# Fitting an antibody to a phage tail assembly chaperone

The surface this antibody covers is mostly helical, with an adjoining loop, and mixes hydrophobic side chains with polar and charged ones. It belongs to a phage tail assembly chaperone from Burkholderiales.

Target: MAKLTLQPKPEFKGTVEIPSAGDGLVTIEVTFIHRTKTQLDEFIKTRTGVDDHVSFMDMVSGWDLKDKFNEDNVKLLLENYISAAQVTFQRYVALLVDGKAKN

Starting antibody Fv: VH: QVQLVESGGGVVQPGRSLRLSCAASGFTFSKYYMHWVRQTPDRGLEWVAIILFYDAPTFYADSVKGRFTISRDNYKNTLYLQMNSLRAEDTAVYFCARSLGFFSLIGYLDYWGQGTLVTVSS VL: DIQMTQSPSTLSASVGDRVTITCRASQSIGKEVAWYQQKPGKAPKLLIYKTSILHTGVPSRFSGSGSGTEFTLTISGLQPDDFVTYYCLQVYTDLTFGQGTKVEIK

Predicted structure:
């Protein structure tokens, strides 16, 4: 009995481990925007010249932080946690390609 | 120290195949995107391919699409370039190189190997 | 698609000189330029990325500037090891290298 549909949900949740000085890895849950293979290829090819917070908000639509998800708070996250954008992007691609998310 | 060491170059006839390897050490290989770049005296430096941190995504220069395949084995810390249907114009020194970062940094190549020579000749 | 035209192709200078190498892009590419140094028989070495940011370990005599379509690499006070070849790279779209500038001792 297959659970797969040909039209996946437009969003999916995943966890991201963010390096925090003095605290090790801190886990947050984010909501990712689903992309097809063609959409993911295009997203990756067009990141040059785009600010990191714009790229982040093009793949993430929400989070489980107490702070509201908006541009100012995304900029603050990326300013204060130097690796946050990189580890989130790596997780995003891994979940789309390998499907290691748990429901 | 970051080290990249290419191998597998040699002399081959047109239409044949060759597989290049790039052994990586001194960094967490699986967290970096990897490229191949080639160089000839008359055409200079030419980007060939990139692979992100799994079997995919991959991207290729138009001159090699359909003939070359970039791949990686993160367990062995090794990058590969499978070159099929080789042509005389593929003669070059082939370098593997590491991306500086991701997003807007993906195209900046911070460390390169020493190169391996591929000669395609009758 | 984007062409990178370096000038000059060859540059003659003396130790201690200040030299400037120019790359011109065929369309606006913001600040998405790198500069590489290559010694004979060796791989290119990253000097500068994002037009003006020095890569780790690169001497401060190297500097970069520009935006849009015109970019420069400046070497202030040439040293003996600087008489080698330099390449620009655009990374705004696919990667395109300039054809190179050889710096020779006068």

The structures and binding effects here, however believable, are computed rather than measured. Numbering is sequential along each chain. Antibody residues are marked VH or VL, and unmarked residues are the target's.

## CDR-H3 and its neighbours

VH F102 rests against A85, Q86 and F89, while VH S104 skims the target loop from R47 to V50. What do VH F102L and VH S104G do together?

Result: Computed binding goes down sharply. No reliable pose emerges, so contacts cannot explain the loss.

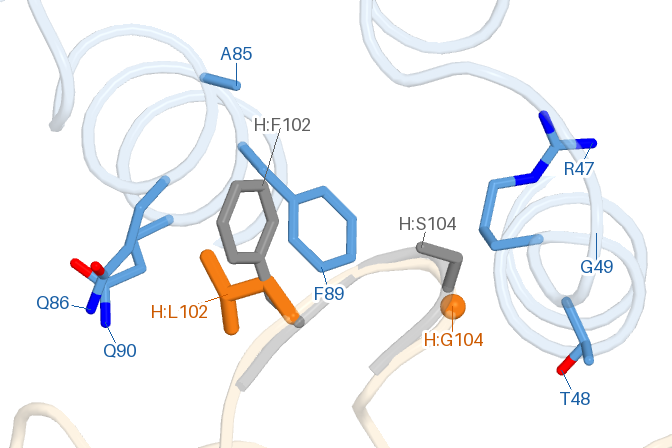
VH F102L and VH S104G near R47, T48, Q86 and F89, with old side chains gray, new ones orange and target residues blue. Each close-up shows one of several predicted models, with close polar atoms joined by dashes; the description keeps to bonds found in a majority of the models.

VH Y54 grazes A94 and D98, and VL Y92 grazes T48. How does a variant with VH Y54N and VL Y92L fare?

Result: Computed binding goes up, making this the best design so far. VH N54 has no steady contact, and VL L92 brushes K45 and T48. Neither tyrosine seems essential, though the contacts offer no clear reason for the gain.

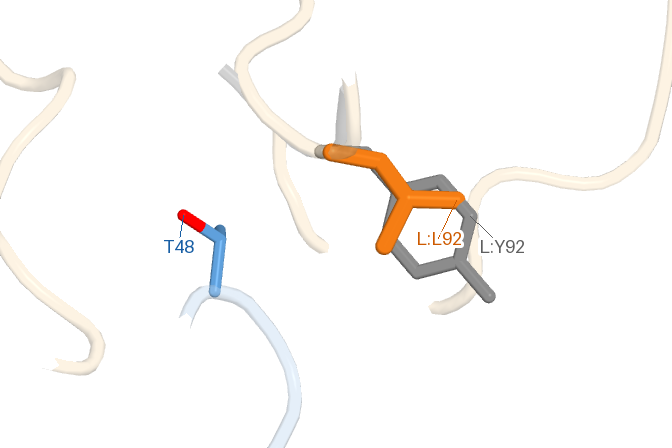
VL Y92L beside T48.

VH F102 now lies against A85 and Q86, and VH S104 skims the target loop and D52. What happens with VH F102L and VH S104G in this setting?

Result: The pair sends computed binding down. VH L102 keeps only Q86, VH F103 picks up A85, and VH G104 forms a hydrogen bond with R47, backbone to backbone. That bond may not repay the loss of a ring or glycine's added flexibility.

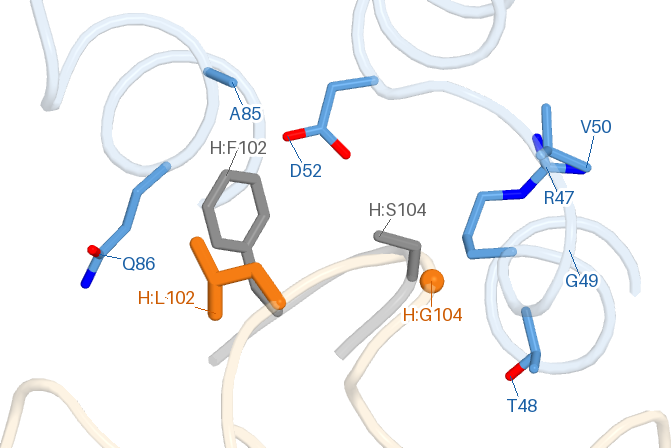
VH S104G and VH F102L near R47, D52, A85 and Q86.

VL G30 has no steady partner, and VL L92 brushes K45 and T48. What follows from VL G30K and VL L92Y?

Result: Computed binding holds about level, and neither replacement is kept. The lysine just reaches G49, and the tyrosine's backbone hydrogen-bonds to T48. These contacts apparently add little, or the two effects cancel.

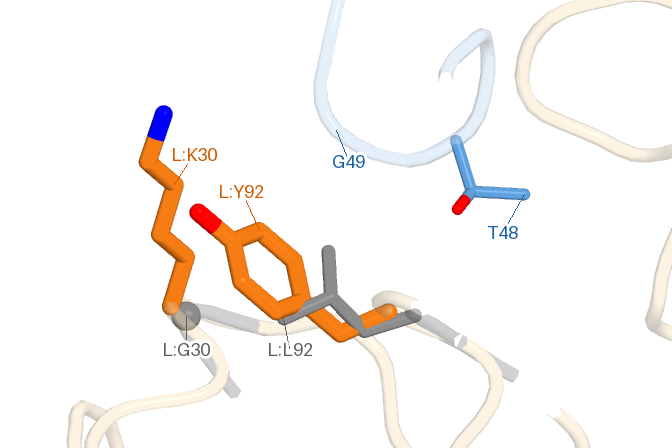
VL L92Y and VL G30K beside T48 and G49.

## The phenylalanines facing the helices

In CDR-H2, VH F59 lies across D41, I44 and K45, while in CDR-H3, VH F102 meets A85 and Q86. How do the polar replacements VH F59E and VH F102Q perform?

Result: Computed binding goes far down. The glutamate retains only K45, and the glutamine has no steady contact. VH F103 gains A85 and VH S104 hydrogen-bonds to D52, but the lost aromatic packing probably matters more.

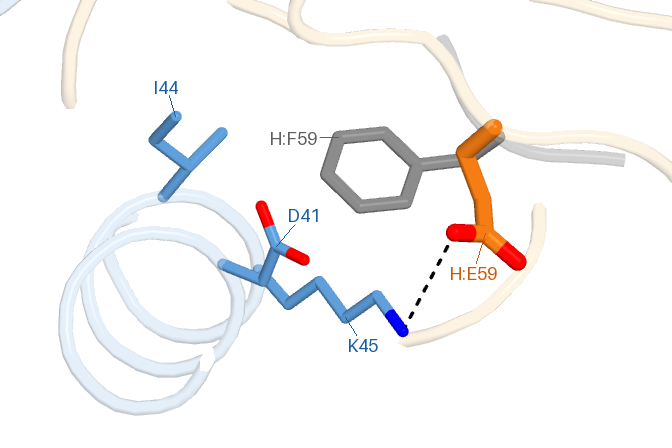
VH F59E beside D41, I44 and K45.

VH F103 nestles among F43, R47, D52, S55, M59 and F89. VL V91 presses on T48 and hydrogen-bonds to it through the backbone. What comes of VH F103H with VL V91T?

Result: Down goes computed binding, by a wide margin, leaving no dependable pose. A smaller, more polar ring plausibly suits this partly hydrophobic pocket poorly, although the threonine may share the blame.

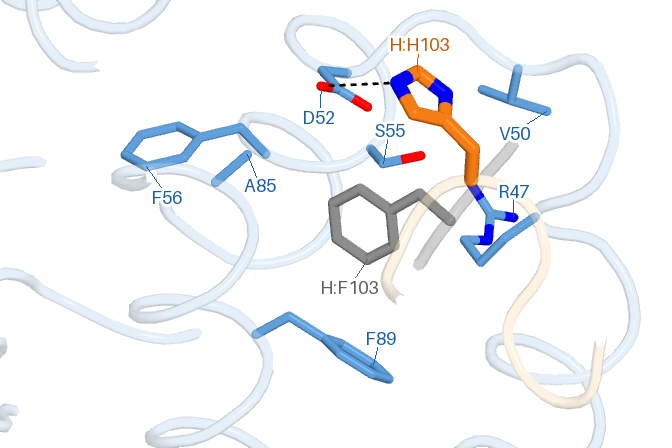
VH F103H among R47, D52, S55 and F89.

## Along CDR-H3 and the target loop

VH I106 lightly touches I44 and T48, and VL G30 makes no steady contact. What is the effect of VH I106L with VL G30K?

Result: This variant moves computed binding up, and both replacements are carried forward. The leucine keeps the same light contacts, the lysine grazes G49, and VH S104 gains a hydrogen bond to D52. Leucine's different branching may help CDR-H3 settle, but its effect is not isolated.

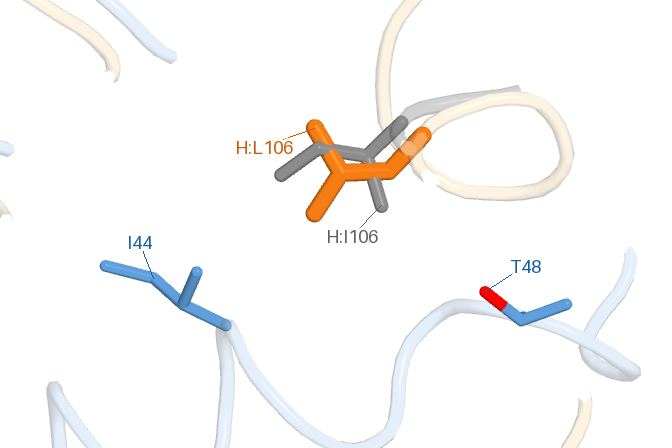
VH I106L beside I44 and T48.

Neither VH G101 nor VH L105 touches the target steadily. What do VH G101P and VH L105S bring?

Result: Computed binding goes up, giving a new best design so far. The proline brushes Q86, and the serine stays unengaged. VH F103 gains packing against A85 and Q86 and a backbone hydrogen bond to Q86. Meanwhile, VH F102 gives up its packing on both, and VH K31 loses a backbone hydrogen bond to Q86. Proline restricts the backbone, so it may hold the loop in this arrangement.

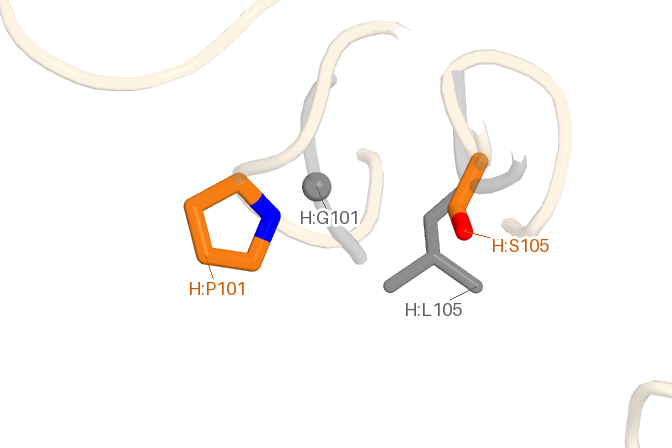
VH G101P and VH L105S, with the old binder laid onto the new pose and no target residue near enough to draw.

VH F102 now only grazes Q86, while VH S104 skims the target loop and D52. How do VH F102L and VH S104G fare beside the proline?

Result: They take computed binding steeply down. Both new residues make only light contacts, and VH F103 shifts from R47 toward D52 and M59. The original pair may help position that ring.

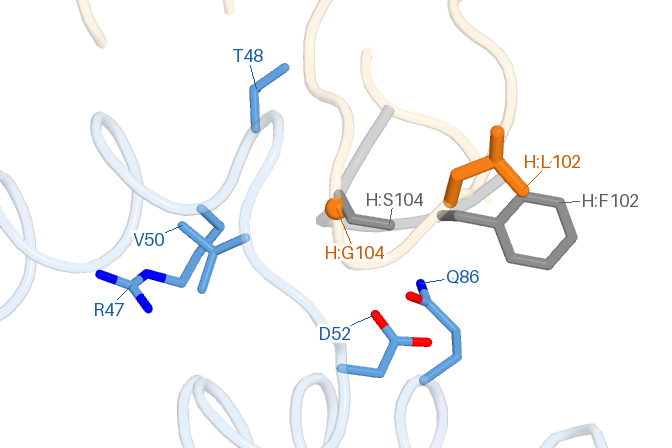
VH S104G and VH F102L near R47, T48, D52 and Q86.

## CDR-H1, CDR-H2 and the surrounding contacts

VH F59 covers D41, I44 and K45, and VH L106 brushes I44 and T48. What if the variant carries VH F59Q and VH L106Q?

Result: Computed binding goes down a long way. VH Q59 hydrogen-bonds to the backbone of D41, and VH Q106 to that of I44. The backbones of VH Q106 and VL V91 also bond to T48. Polar groups must shed water to form such bonds, which probably makes them poor substitutes for hydrophobic cover over I44.

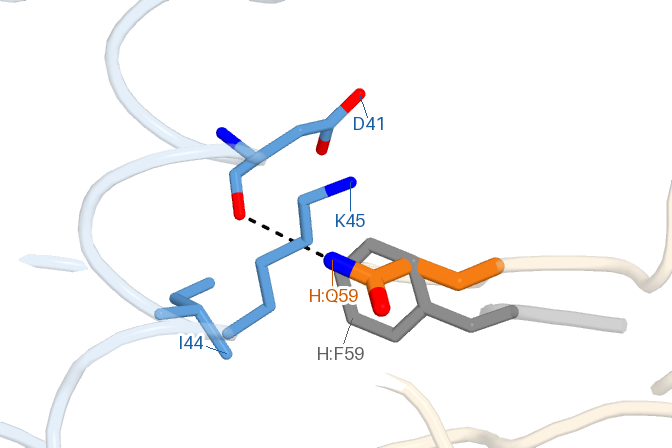
VH F59Q beside D41, I44 and K45.

VH Y33 lightly meets Q86 and F89, as VL L92 does K45 and T48. Where do the smaller side chains of VH Y33V and VL L92S lead?

Result: Computed binding goes down. The valine has no steady contact, and the serine only grazes T48. VH P57 trades V93 for L40, and VH F103 trades Q86 for F43 and M59, suggesting that lightly touching residues help set the pose.

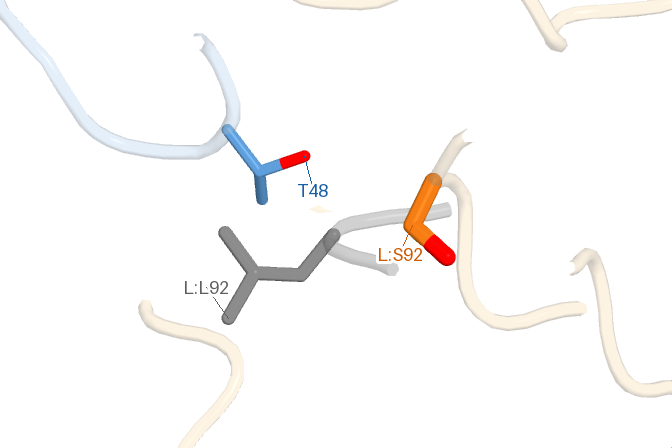
VL L92S beside T48, with the old binder laid onto the new pose.

VH Y33 skims Q86 and F89, and VH A56 skims V97. What about VH Y33F and VH A56S, which remove one hydroxyl and add another?

Result: With these, computed binding goes down. VH F33 sits more closely against F89, and VH S56 still grazes V97. The contacts do not explain the decline.

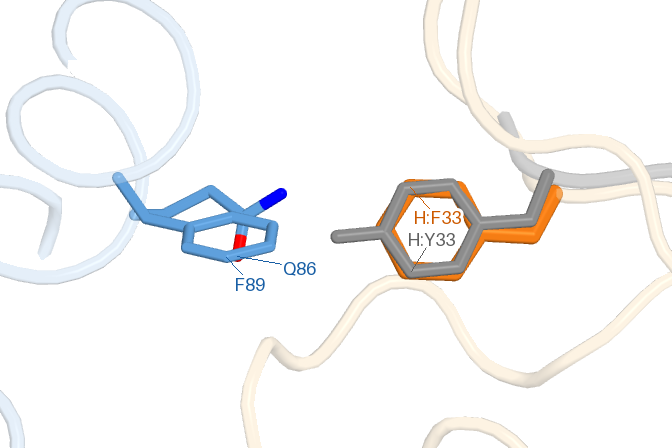
VH Y33F beside Q86 and F89.

VH F53 leans on F89 and Q90, and VH P101 brushes Q86. How does the design respond to VH F53L and VH P101I?

Result: Computed binding goes down heavily, with no trustworthy pose. Losing the ring, the proline's constraint or both could be responsible.

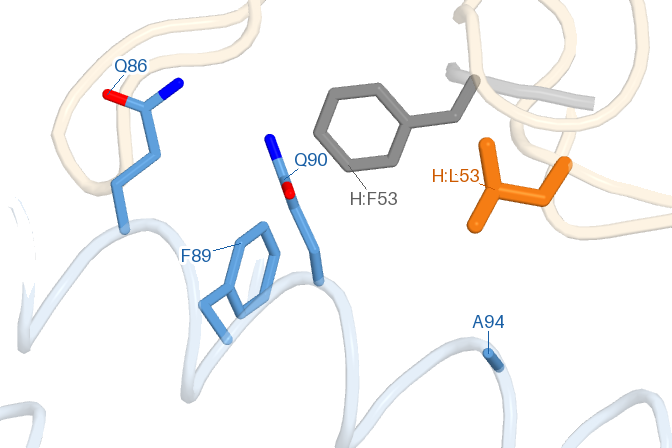
VH F53L near Q86, F89, Q90 and A94.

With VH F53 against F89 and Q90, and VL V91 just touching T48, what do VH F53S and VL V91T do?

Result: Again computed binding goes far down, and the pose is uncertain. Serine cannot supply a broad surface against F89, which is a likely cause. However, both variants containing VL V91T fare badly, so it too is suspect.

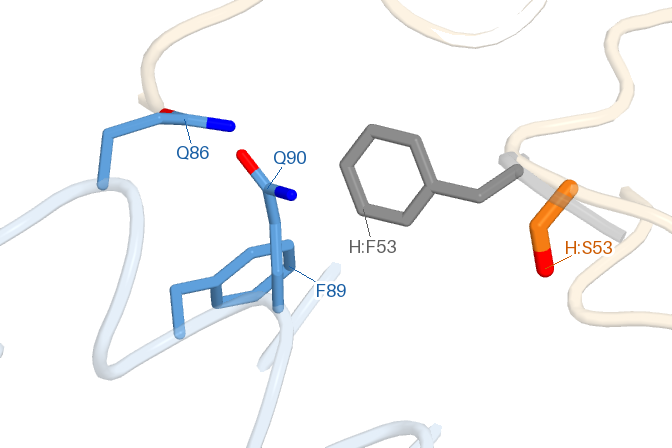
VH F53S near Q86, F89 and Q90, with the variant laid onto the earlier design's pose.

VH Y33 grazes Q86 and F89, and VH N54 now just reaches the target's K102. What happens with VH Y33F and VH N54Y?

Result: The variant drives computed binding sharply down. VH F33 settles against F89 and VH Y54 against A94, but VH P57 moves from V93 to L40, and VH F103 loses its backbone bond to Q86. The loss exceeds that of the other VH Y33F variant, hinting that the bulky tyrosine displaces useful contacts.

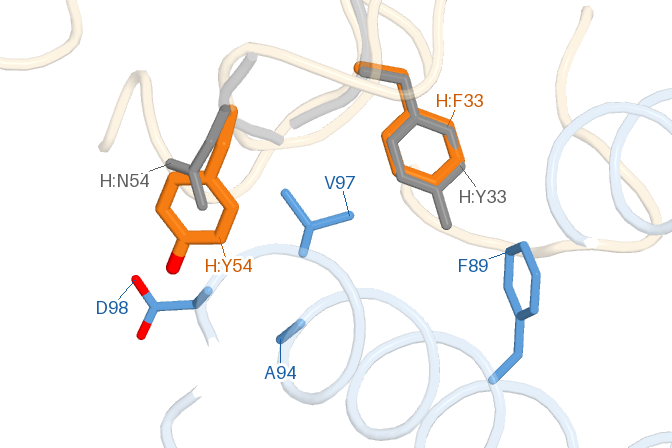
VH N54Y and VH Y33F near F89, A94, V97 and D98, with the old binder laid onto the new pose.

VH F102 has slight contact with Q86, and VL L92 with K45 and T48. What does pairing VH F102L with VL L92Y do?

Result: Computed binding goes down greatly. The leucine still grazes Q86, while the tyrosine adds packing and a backbone hydrogen bond at T48. VH L52 loses F89, and VH F103 leaves R47 and Q86 for D52, F56 and M59. Since VL L92Y appears in an earlier neutral variant, VH F102L is the likelier cause.

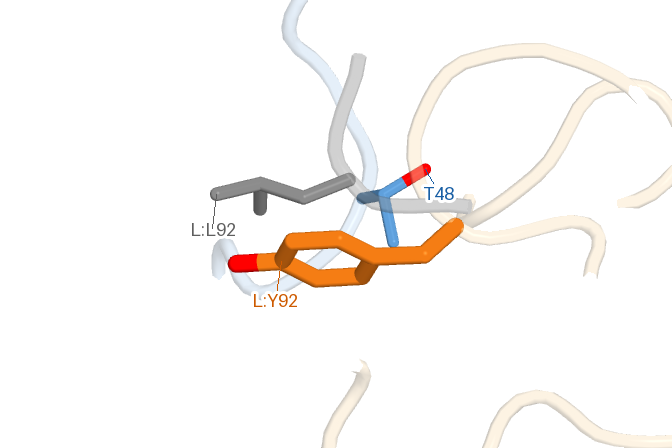
VL L92Y beside T48.

VH Y33 brushes Q86 and F89, and VH N54 brushes the target's K102. How do VH Y33H and VH N54Q compare?

Result: Computed binding ends up far down. The glutamine rests against K102 and VH P101 gains a backbone bond to Q86, but the histidine has no steady partner. Lost packing, of VH L52 on F89, VH P57 on V93 and VH F103 on Q86, probably outweighs those gains.

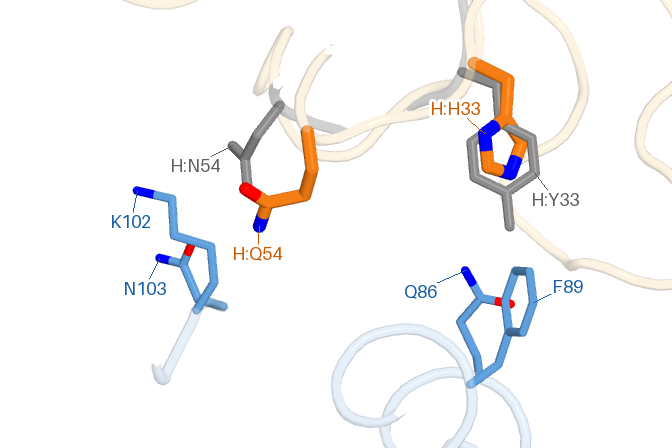
VH N54Q and VH Y33H near the target's Q86, F89, K102 and N103.

## The whole interface

The best design overall carries Y54N, G101P, L105S and I106L in VH, and G30K and Y92L in VL. Its computed binding is far above the starting design's, and its interface is predicted with confidence.

Final design: VH: QVQLVESGGGVVQPGRSLRLSCAASGFTFSKYYMHWVRQTPDRGLEWVAIILFNDAPTFYADSVKGRFTISRDNYKNTLYLQMNSLRAEDTAVYFCARSLPFFSSLGYLDYWGQGTLVTVSS VL: DIQMTQSPSTLSASVGDRVTITCRASQSIKKEVAWYQQKPGKAPKLLIYKTSILHTGVPSRFSGSGSGTEFTLTISGLQPDDFVTYYCLQVLTDLTFGQGTKVEIK

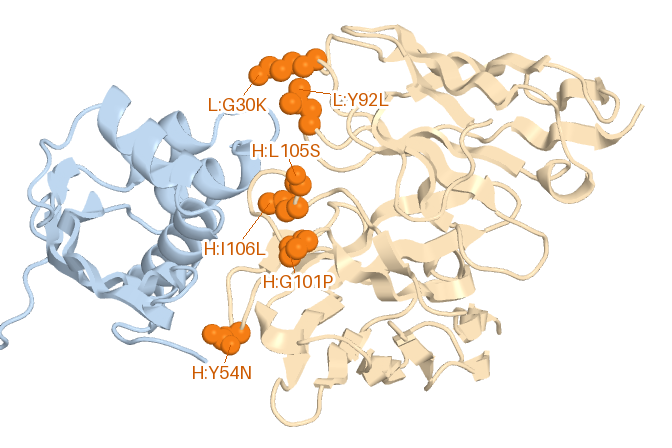
The final complex, with the target pale blue, the binder pale orange and side chains that differ from the start as orange spheres.

The predictions favor aromatic and hydrophobic cover over the target's helices. VH F103 lies among R47, S55, A85, Q86 and F89, with its backbone bonded to Q86. VH F53 covers F89 and Q90, and VH F59 spans D41, I44 and K45. The nonpolar VH L52 and VH P57 bridge from I44 to F89 and V93 respectively, while VL E32 meets the loop at T48 and G49.

Because the replacements come in pairs, preferences at single positions remain inferences. Around this core, the predictions favor VH P101, VH F102 and VH S104 flanking the central ring, tyrosine at VH 33, a compact asparagine at VH 54 and leucine at VH 106. They disfavor making the interface phenylalanines smaller or polar, and gaining hydrogen bonds or edge contacts at the expense of packing around I44 and F89.